The target was RAN binding protein 1 from Hexamitinae.

Target sequence: MQFNFKVEKKEDKPKPAQATEKAAIVAPSQIVTKIEKDEKEVFRQKAKTYRFDASEWKERGEGDIVIAESDKHKRVVMHRDLTGKCAINFIINSDIQIANMANNVKAVTVTCVDYSDGEAKPSVLAFKFKEEEKANQYKKMLTELKEQFKCSTKETEEVEKK

Starting minibinder sequence: GSSDDDDDYDEFDSSNTEDQRIRVLSQLVAMLESMRRNYRRRIKAYRRSSGGSEEEARRLRRIERSFQKLYESFQRQMRELQQ

The two are predicted to dock like this:
Amino acid sequence: MQFNFKVEKKEDKPKPAQATEKAAIVAPSQIVTKIEKDEKEVFRQKAKTYRFDASEWKERGEGDIVIAESDKHKRVVMHRDLTGKCAINFIINSDIQIANMANNVKAVTVTCVDYSDGEAKPSVLAFKFKEEEKANQYKKMLTELKEQFKCSTKETEEVEKK
Amino acid sequence: GSSDDDDDYDEFDSSNTEDQRIRVLSQLVAMLESMRRNYRRRIKAYRRSSGGSEEEARRLRRIERSFQKLYESFQRQMRELQQ
């Protein structure tokens, strides 16, 4: 008895889906933790970060919350001040949910997919700033960048006036 | 001297009443439900679009399922606080 199956016949090229970089859809190894040279920092503020896990908010660390953008994507990255280790890394796209924490004006909560640990981790994060103004700036910037994925919807209505 | 262990920021959830904790949990549940809905739509779009692959669909379903687990955990916590 012998089981012999043809390996495949035609060696073919990678599938075409490989050429398109869809927003927020990346393999974990394609999202580097280091800010790249072609990314522009458009926001940087110190915050303490948390992830909700096992019925409590667990601290992720403190560092500069950076919003970086390039032609390919926009994302939030934080490296802990004490270790330099990446603790926050997620793409800003139309899927993320952003809100002020219901009980803390200095905190913003974001539901996202975080890649800081090297793989996709659906997460509920909180970002606590030292001042309410910084939290509001962070929320405003995230919201504006999230909305840029919807610029094309204006063309269908085109009559949207001021 | 810096005592940068927990004195720079107080625990932002440590002294809330049960009503405030329920309000926060309700907020998070709604956000998680929106995320699950967005990923279901994205999975459908991938299956209809050219180039949608089973590998991508499987990855998206794993992400959506993880958000579902978070959602169920938050609902359980809300029920425990309410009784």

All structures and outcomes here were computed, with each verdict resting on the score of a predicted interface and not on an experiment.

Step 1 made the swap L28V in helix 1 of the binder, and the variant ranked lower than the starting sequence, which remained the working design. L28 had rested against the target's W57, T109 and V124, whereas valine reached only V124. The shorter side chain probably could not span this patch. The binder shifted and formed hydrogen bonds from its S15 to target N103 and from its Q77 to the backbone of target S55, without recovering the loss.

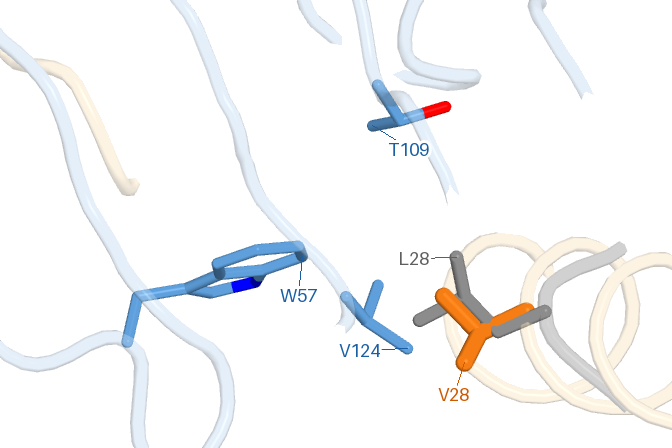
The binder swap L28V, with the old side chain in gray, the new one in orange and target residues W57, T109 and V124 in blue. These views use one predicted model apiece and draw its polar contacts as dashes; some don't hold up in repeat predictions, and the text doesn't count them.

Step 2, R42L in helix 1, was predicted to bind worse and was set aside. R42 had formed a salt bridge with target D95 while lying against target I25. In the altered pose, leucine met the target's K22, A23 and V26 instead, and the binder's loop picked up contacts with target N104 and A107. These gains apparently did not replace the charge pair.

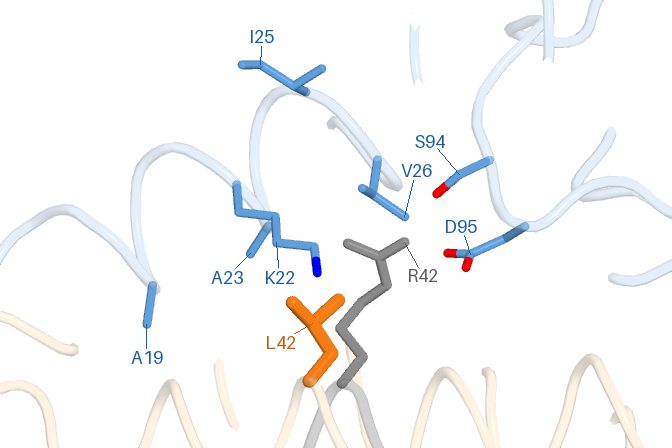
R42L among target residues K22, A23, I25, V26 and D95.

In step 3, M31R in helix 1 was inferior by the score and was not kept. Methionine had lain across the target's strand residues Q97, I98, A99 and T109. Arginine exchanged that packing for a hydrogen bond to T109, and the binder moved, bringing its L25 and L28 against target F52. A charged tip seemed poorly suited to a site that had held a flexible, nonpolar chain.

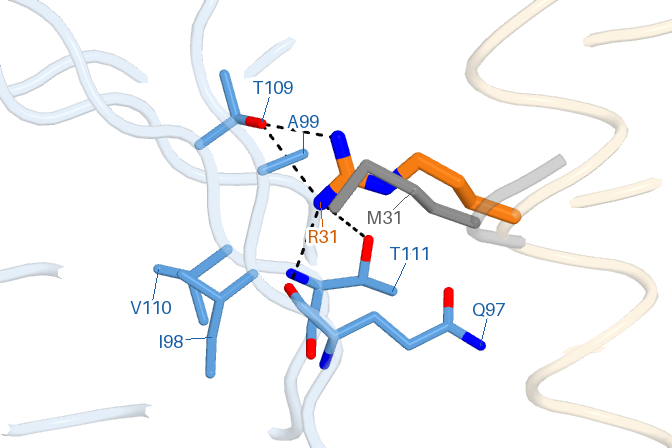
M31R beside target residues Q97, I98, A99 and T109.

Step 4 introduced D13L in the loop preceding helix 1. The predicted effect was neutral, so the working design kept D13. Aspartate had only grazed target W57, while leucine settled against it, and in the shifted pose binder D8 formed a salt bridge with target K128. Both contacts looked chemically reasonable, and they did not explain the lack of a gain.

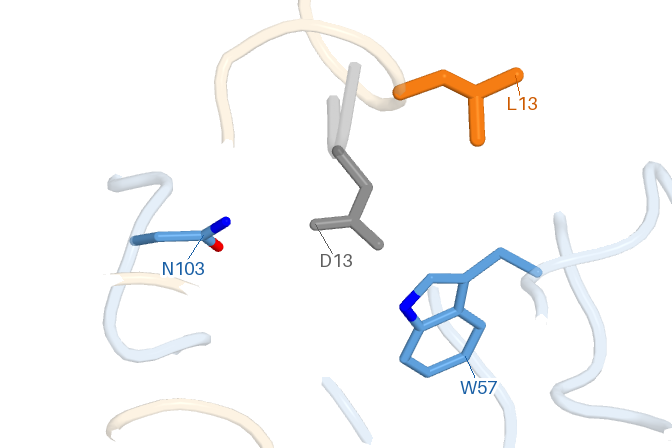
D13L with target residues W57 and N103.

For step 5, F67T in helix 2, the predicted effect was negative, and the swap was dropped. The phenyl ring had covered the target's T111, V113 and P122, of which threonine retained only P122. The likely cost was the loss of a broad hydrophobic surface. The pose changed and new contacts appeared, including binder R23 with target A102 and binder L25 with target F52, but they did not compensate.

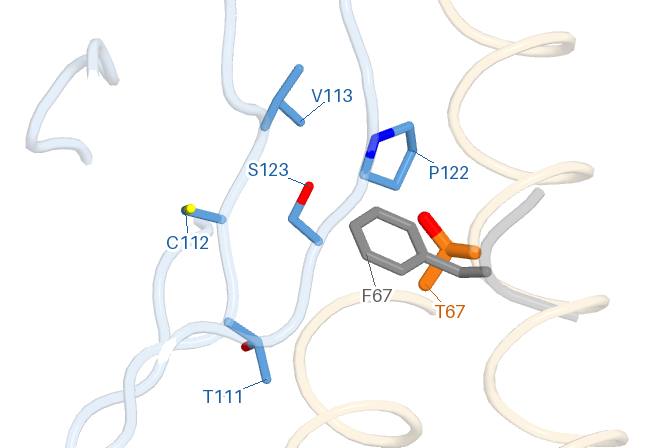
F67T near target residues T111, V113 and P122.

Step 6 placed Q27V in helix 1 and ranked lower, leaving the working design as it was. Q27 had hydrogen-bonded to the target backbone at N100 and A102. Valine, with no polar group on its side chain, merely brushed target A99 in a shifted pose. Although binder M31 gained contact with target V110, the result suggested that the glutamine's hydrogen bonds mattered more.

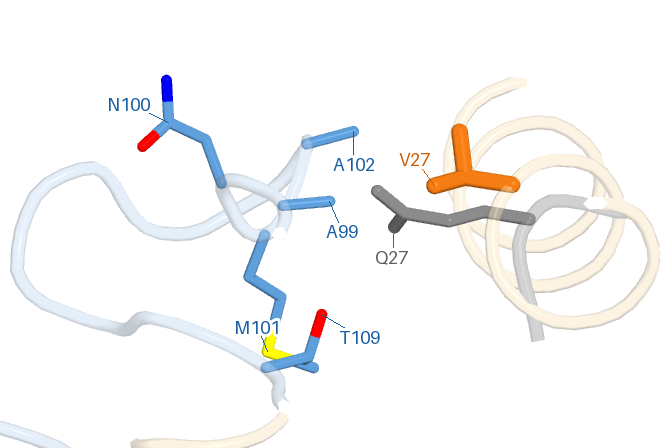
Q27V alongside target residues A99, N100, M101 and A102.

Step 7, S66L in helix 2, was predicted to bind far worse and was discarded. Both serine and leucine touched target P122, and the repositioned binder even gained hydrogen bonds from its loop to target N103, N104 and K128. The contacts therefore did not account for so large a drop. One possibility was that extra bulk beside the proline disturbed the seating of the helix.

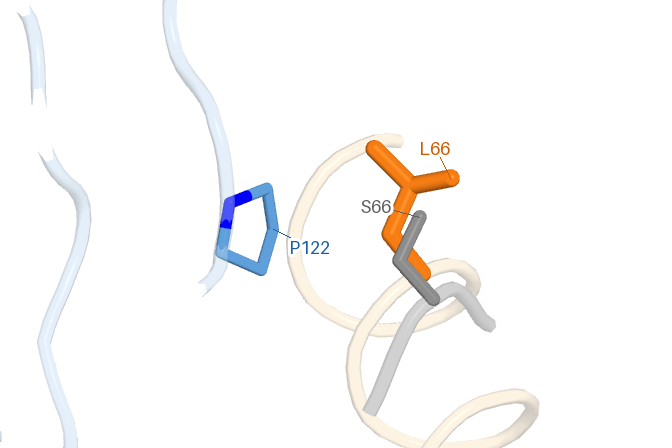
S66L next to target residue P122.

In step 8, F67Y ranked far lower, and the working design retained F67. Like threonine, tyrosine held on to target P122 but lost T111 and V113, while the pose changed and binder L25 met target F52. Since tyrosine preserved the ring, aromatic character alone was evidently insufficient. Both replacements carried a hydroxyl, which may have been hard to accommodate where the nonpolar phenyl group had sat.

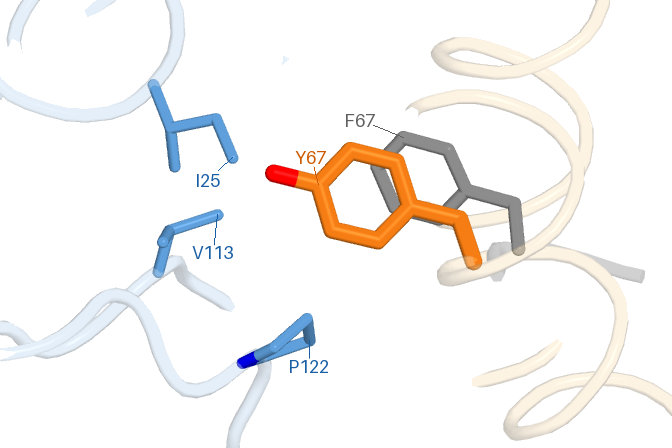
F67Y with target residues I25, V113 and P122, the old binder laid onto the new pose.

Step 9 made the swap M31L, which had a negative predicted effect and was not adopted. The binder shifted, and leucine touched only target Q97, giving up I98, A99 and T109. Hydrophobicity was thus not enough at this position. Taken with M31R, the result pointed to a need for a side chain that was both nonpolar and unbranched, able to stretch along the strands.

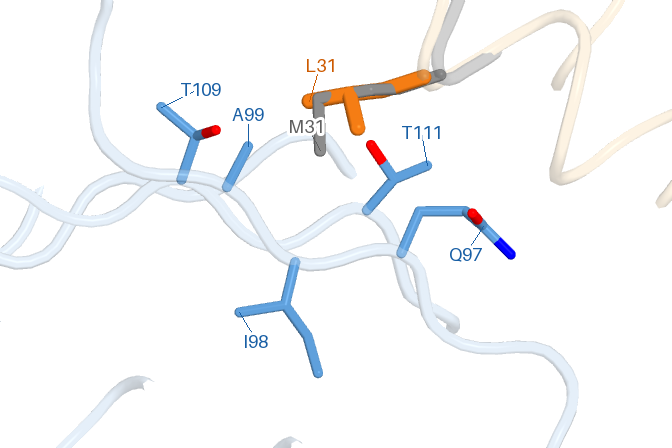
M31L with target residues Q97, I98, A99 and T109.

Step 10, Q27Y, was greatly inferior by the score, so Q27 stayed. The hydrogen bonds to the backbone of target N100 and A102 disappeared again, and in the new pose tyrosine made only glancing contact with target Q97. Neither a small aliphatic group nor a large ring had substituted for glutamine, probably because neither could present a hydrogen-bonding group with the same geometry.

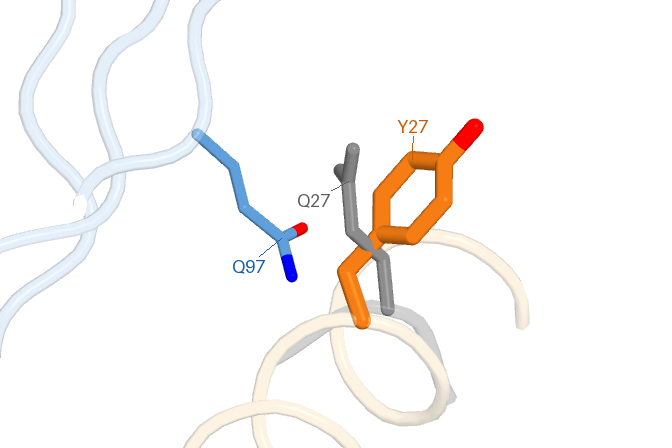
Q27Y and target residue Q97, with the old binder superposed on the new pose.

In step 11, L70V in helix 2 was predicted to bind much worse and was left behind. L70 had only lightly touched the target's P122 and V124, and valine made no stable target contact once the binder had moved. Such faint contacts explained little of the large loss. Leucine may also have supported the binder's own fold, since beta-branched valine is less favorable in a helix.

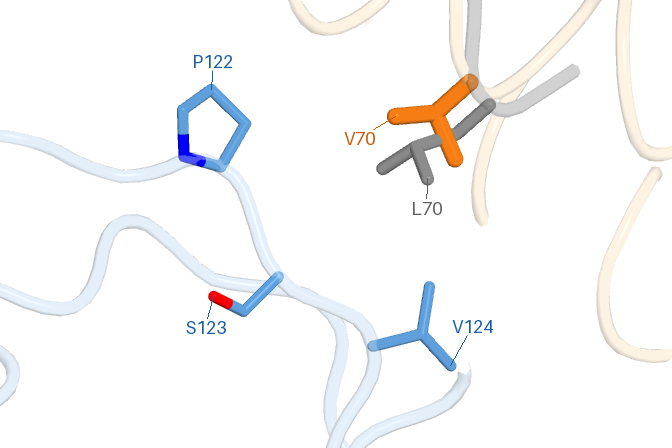
L70V near target residues P122, S123 and V124.

Step 12 introduced R42Q, which ranked far lower and was not retained. Glutamine preserved the contact with target I25 but could not form the salt bridge to target D95. The pose shifted, adding a backbone hydrogen bond between binder E11 and target K128. With both leucine and glutamine scoring below arginine, positive charge appeared to matter more here than contact with I25.

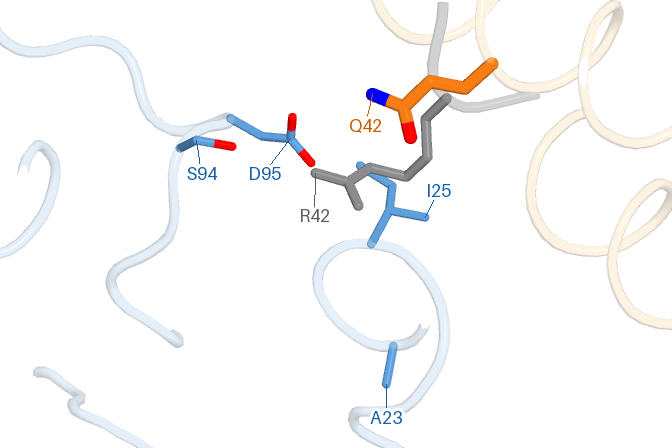
R42Q beside target residues A23, I25, S94 and D95.

Step 13, F74Q in helix 2, was level by the score, and the working design kept F74. Phenylalanine had contacted the target's F52 and V124, whereas glutamine reached only F52. In the adjusted pose, the binder's loop gained hydrogen bonds to target N103, N104 and K128. These may have offset the lost packing, or the ring may simply have contributed little.

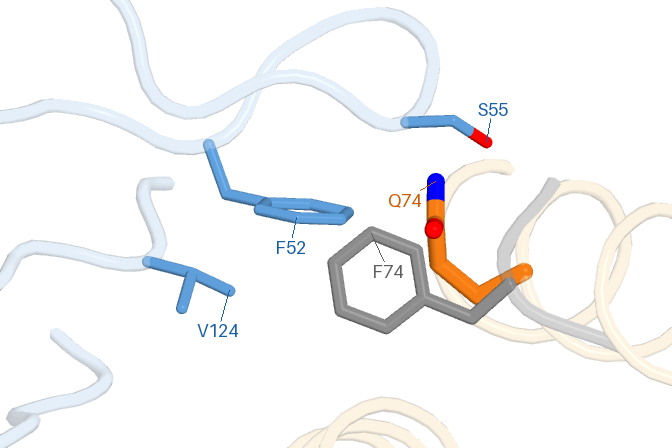
F74Q with target residues F52, S55 and V124.

Step 14 introduced R42K, which ranked higher and became part of the working design. Lysine maintained the salt bridge with target D95 and let go of target I25 as the binder shifted. This mirrored R42Q, which had kept I25 and lost the bridge, and it strengthened the inference that the charge pair was the useful interaction. The contacts did not show why lysine surpassed arginine, though its smaller charged group may have fitted more easily.

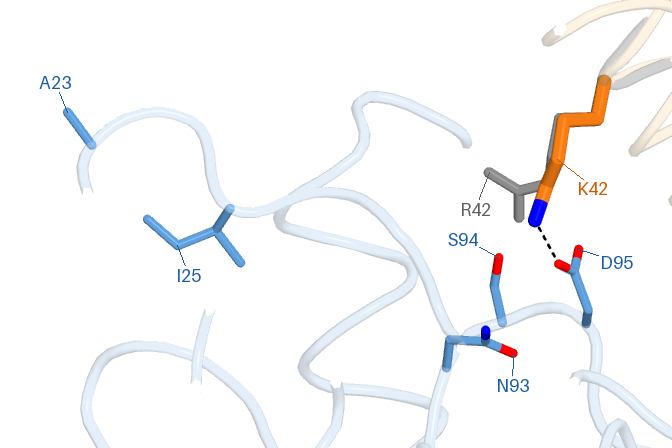
R42K among target residues I25, N93, S94 and D95.

In step 15, M35N in helix 1 was predicted to bind better than the working design and was carried forward with R42K. Methionine had leaned on the target's D95, I96, T111 and C112. Asparagine instead hydrogen-bonded to T111 and to the backbone of D95. Nearby, binder M31 gained contact with target V110 and T111, and binder L32 also reached T111, while binder F67 lost it. The short amide plausibly satisfied polar groups that methionine had only covered, while leaving room for its neighbors to pack.

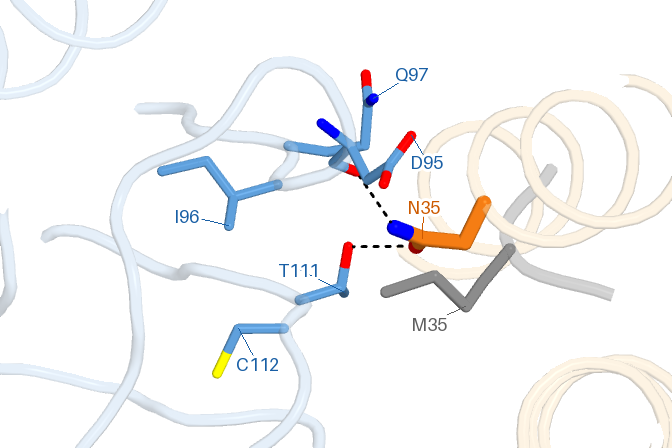
M35N with target residues D95, I96, T111 and C112.

Step 16 made the swap Q68R in helix 2. It ranked about the same as the R42K/M35N working design and was not taken up. Neither glutamine nor arginine engaged the target consistently, so the added charge presumably had no partner to act on.

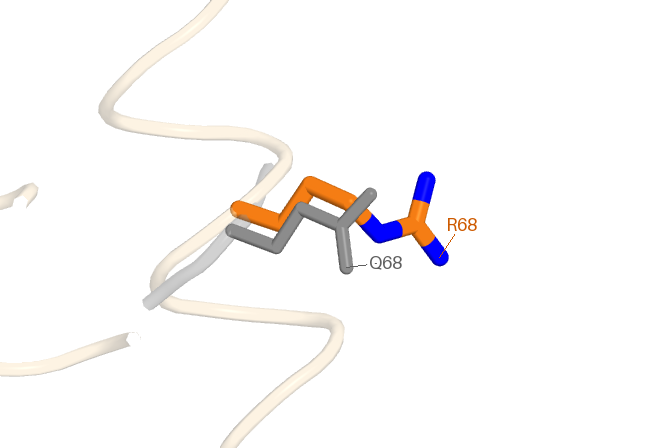
Q68R, with no target residue close enough to be drawn.

For step 17, R47H in helix 1, the predicted effect was neutral, and the working design was unchanged. Neither side chain made a persistent contact with the target. Binder K42 gained some packing against target D95, but position 47 itself appeared to lie outside the interface.

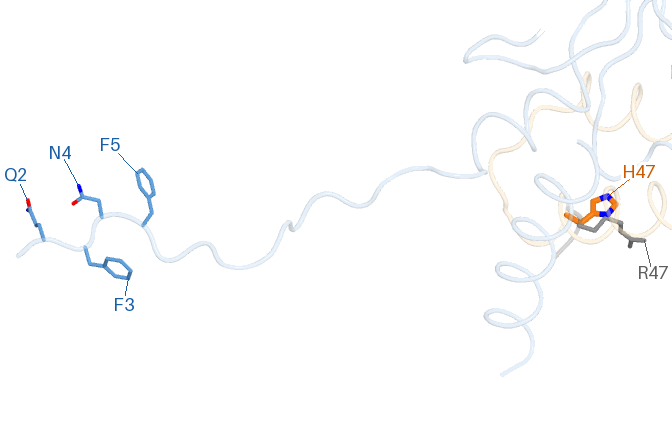
R47H with target residues Q2, F3, N4 and F5.

The best design overall was M35N/R42K, which was superior to the starting design by the score and had a confidently predicted interface.

Final sequence: GSSDDDDDYDEFDSSNTEDQRIRVLSQLVAMLESNRRNYRRKIKAYRRSSGGSEEEARRLRRIERSFQKLYESFQRQMRELQQ

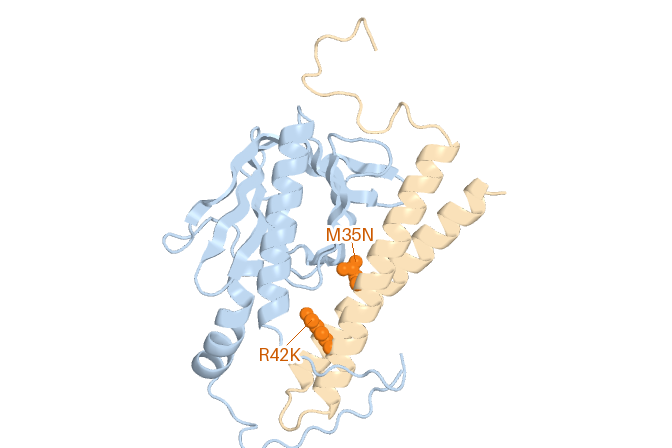
The whole final complex, with the target in pale blue, the binder in pale orange and the side chains changed by M35N/R42K as orange spheres.

Overall, the predictions favored a binder that combined well-placed polar groups with closely fitted nonpolar side chains along the target's strands. On helix 1, they favored glutamine at 27 for the backbone of target N100 and A102, asparagine at 35 for target T111 and the D95 backbone, and a positive charge at 42, preferably lysine, for the D95 side chain. Packing was carried by binder L28 against target W57, T109 and V124, by the unbranched binder M31 across target Q97 to A99 and T109 to T111, and by binder F67 against target C112, V113 and P122. Near that proline, helix 2 scored best with a small serine at 66 and leucine at 70. In the binder's loop, Y9 contacted target K48, E62 and K128, and F12 lay against target Y50 and W57, although neither position was varied.

The predictions disfavored removing the charge at binder position 42, replacing the amide at 27 with valine or tyrosine, shortening L28 or L70 to valine, and enlarging S66 to leucine. Arginine at 31 and threonine at 67 were also costly, as were the seemingly conservative M31L and F67Y. The swaps tried at positions 13, 47, 68 and 74 were tolerated but brought no predicted gain in binding.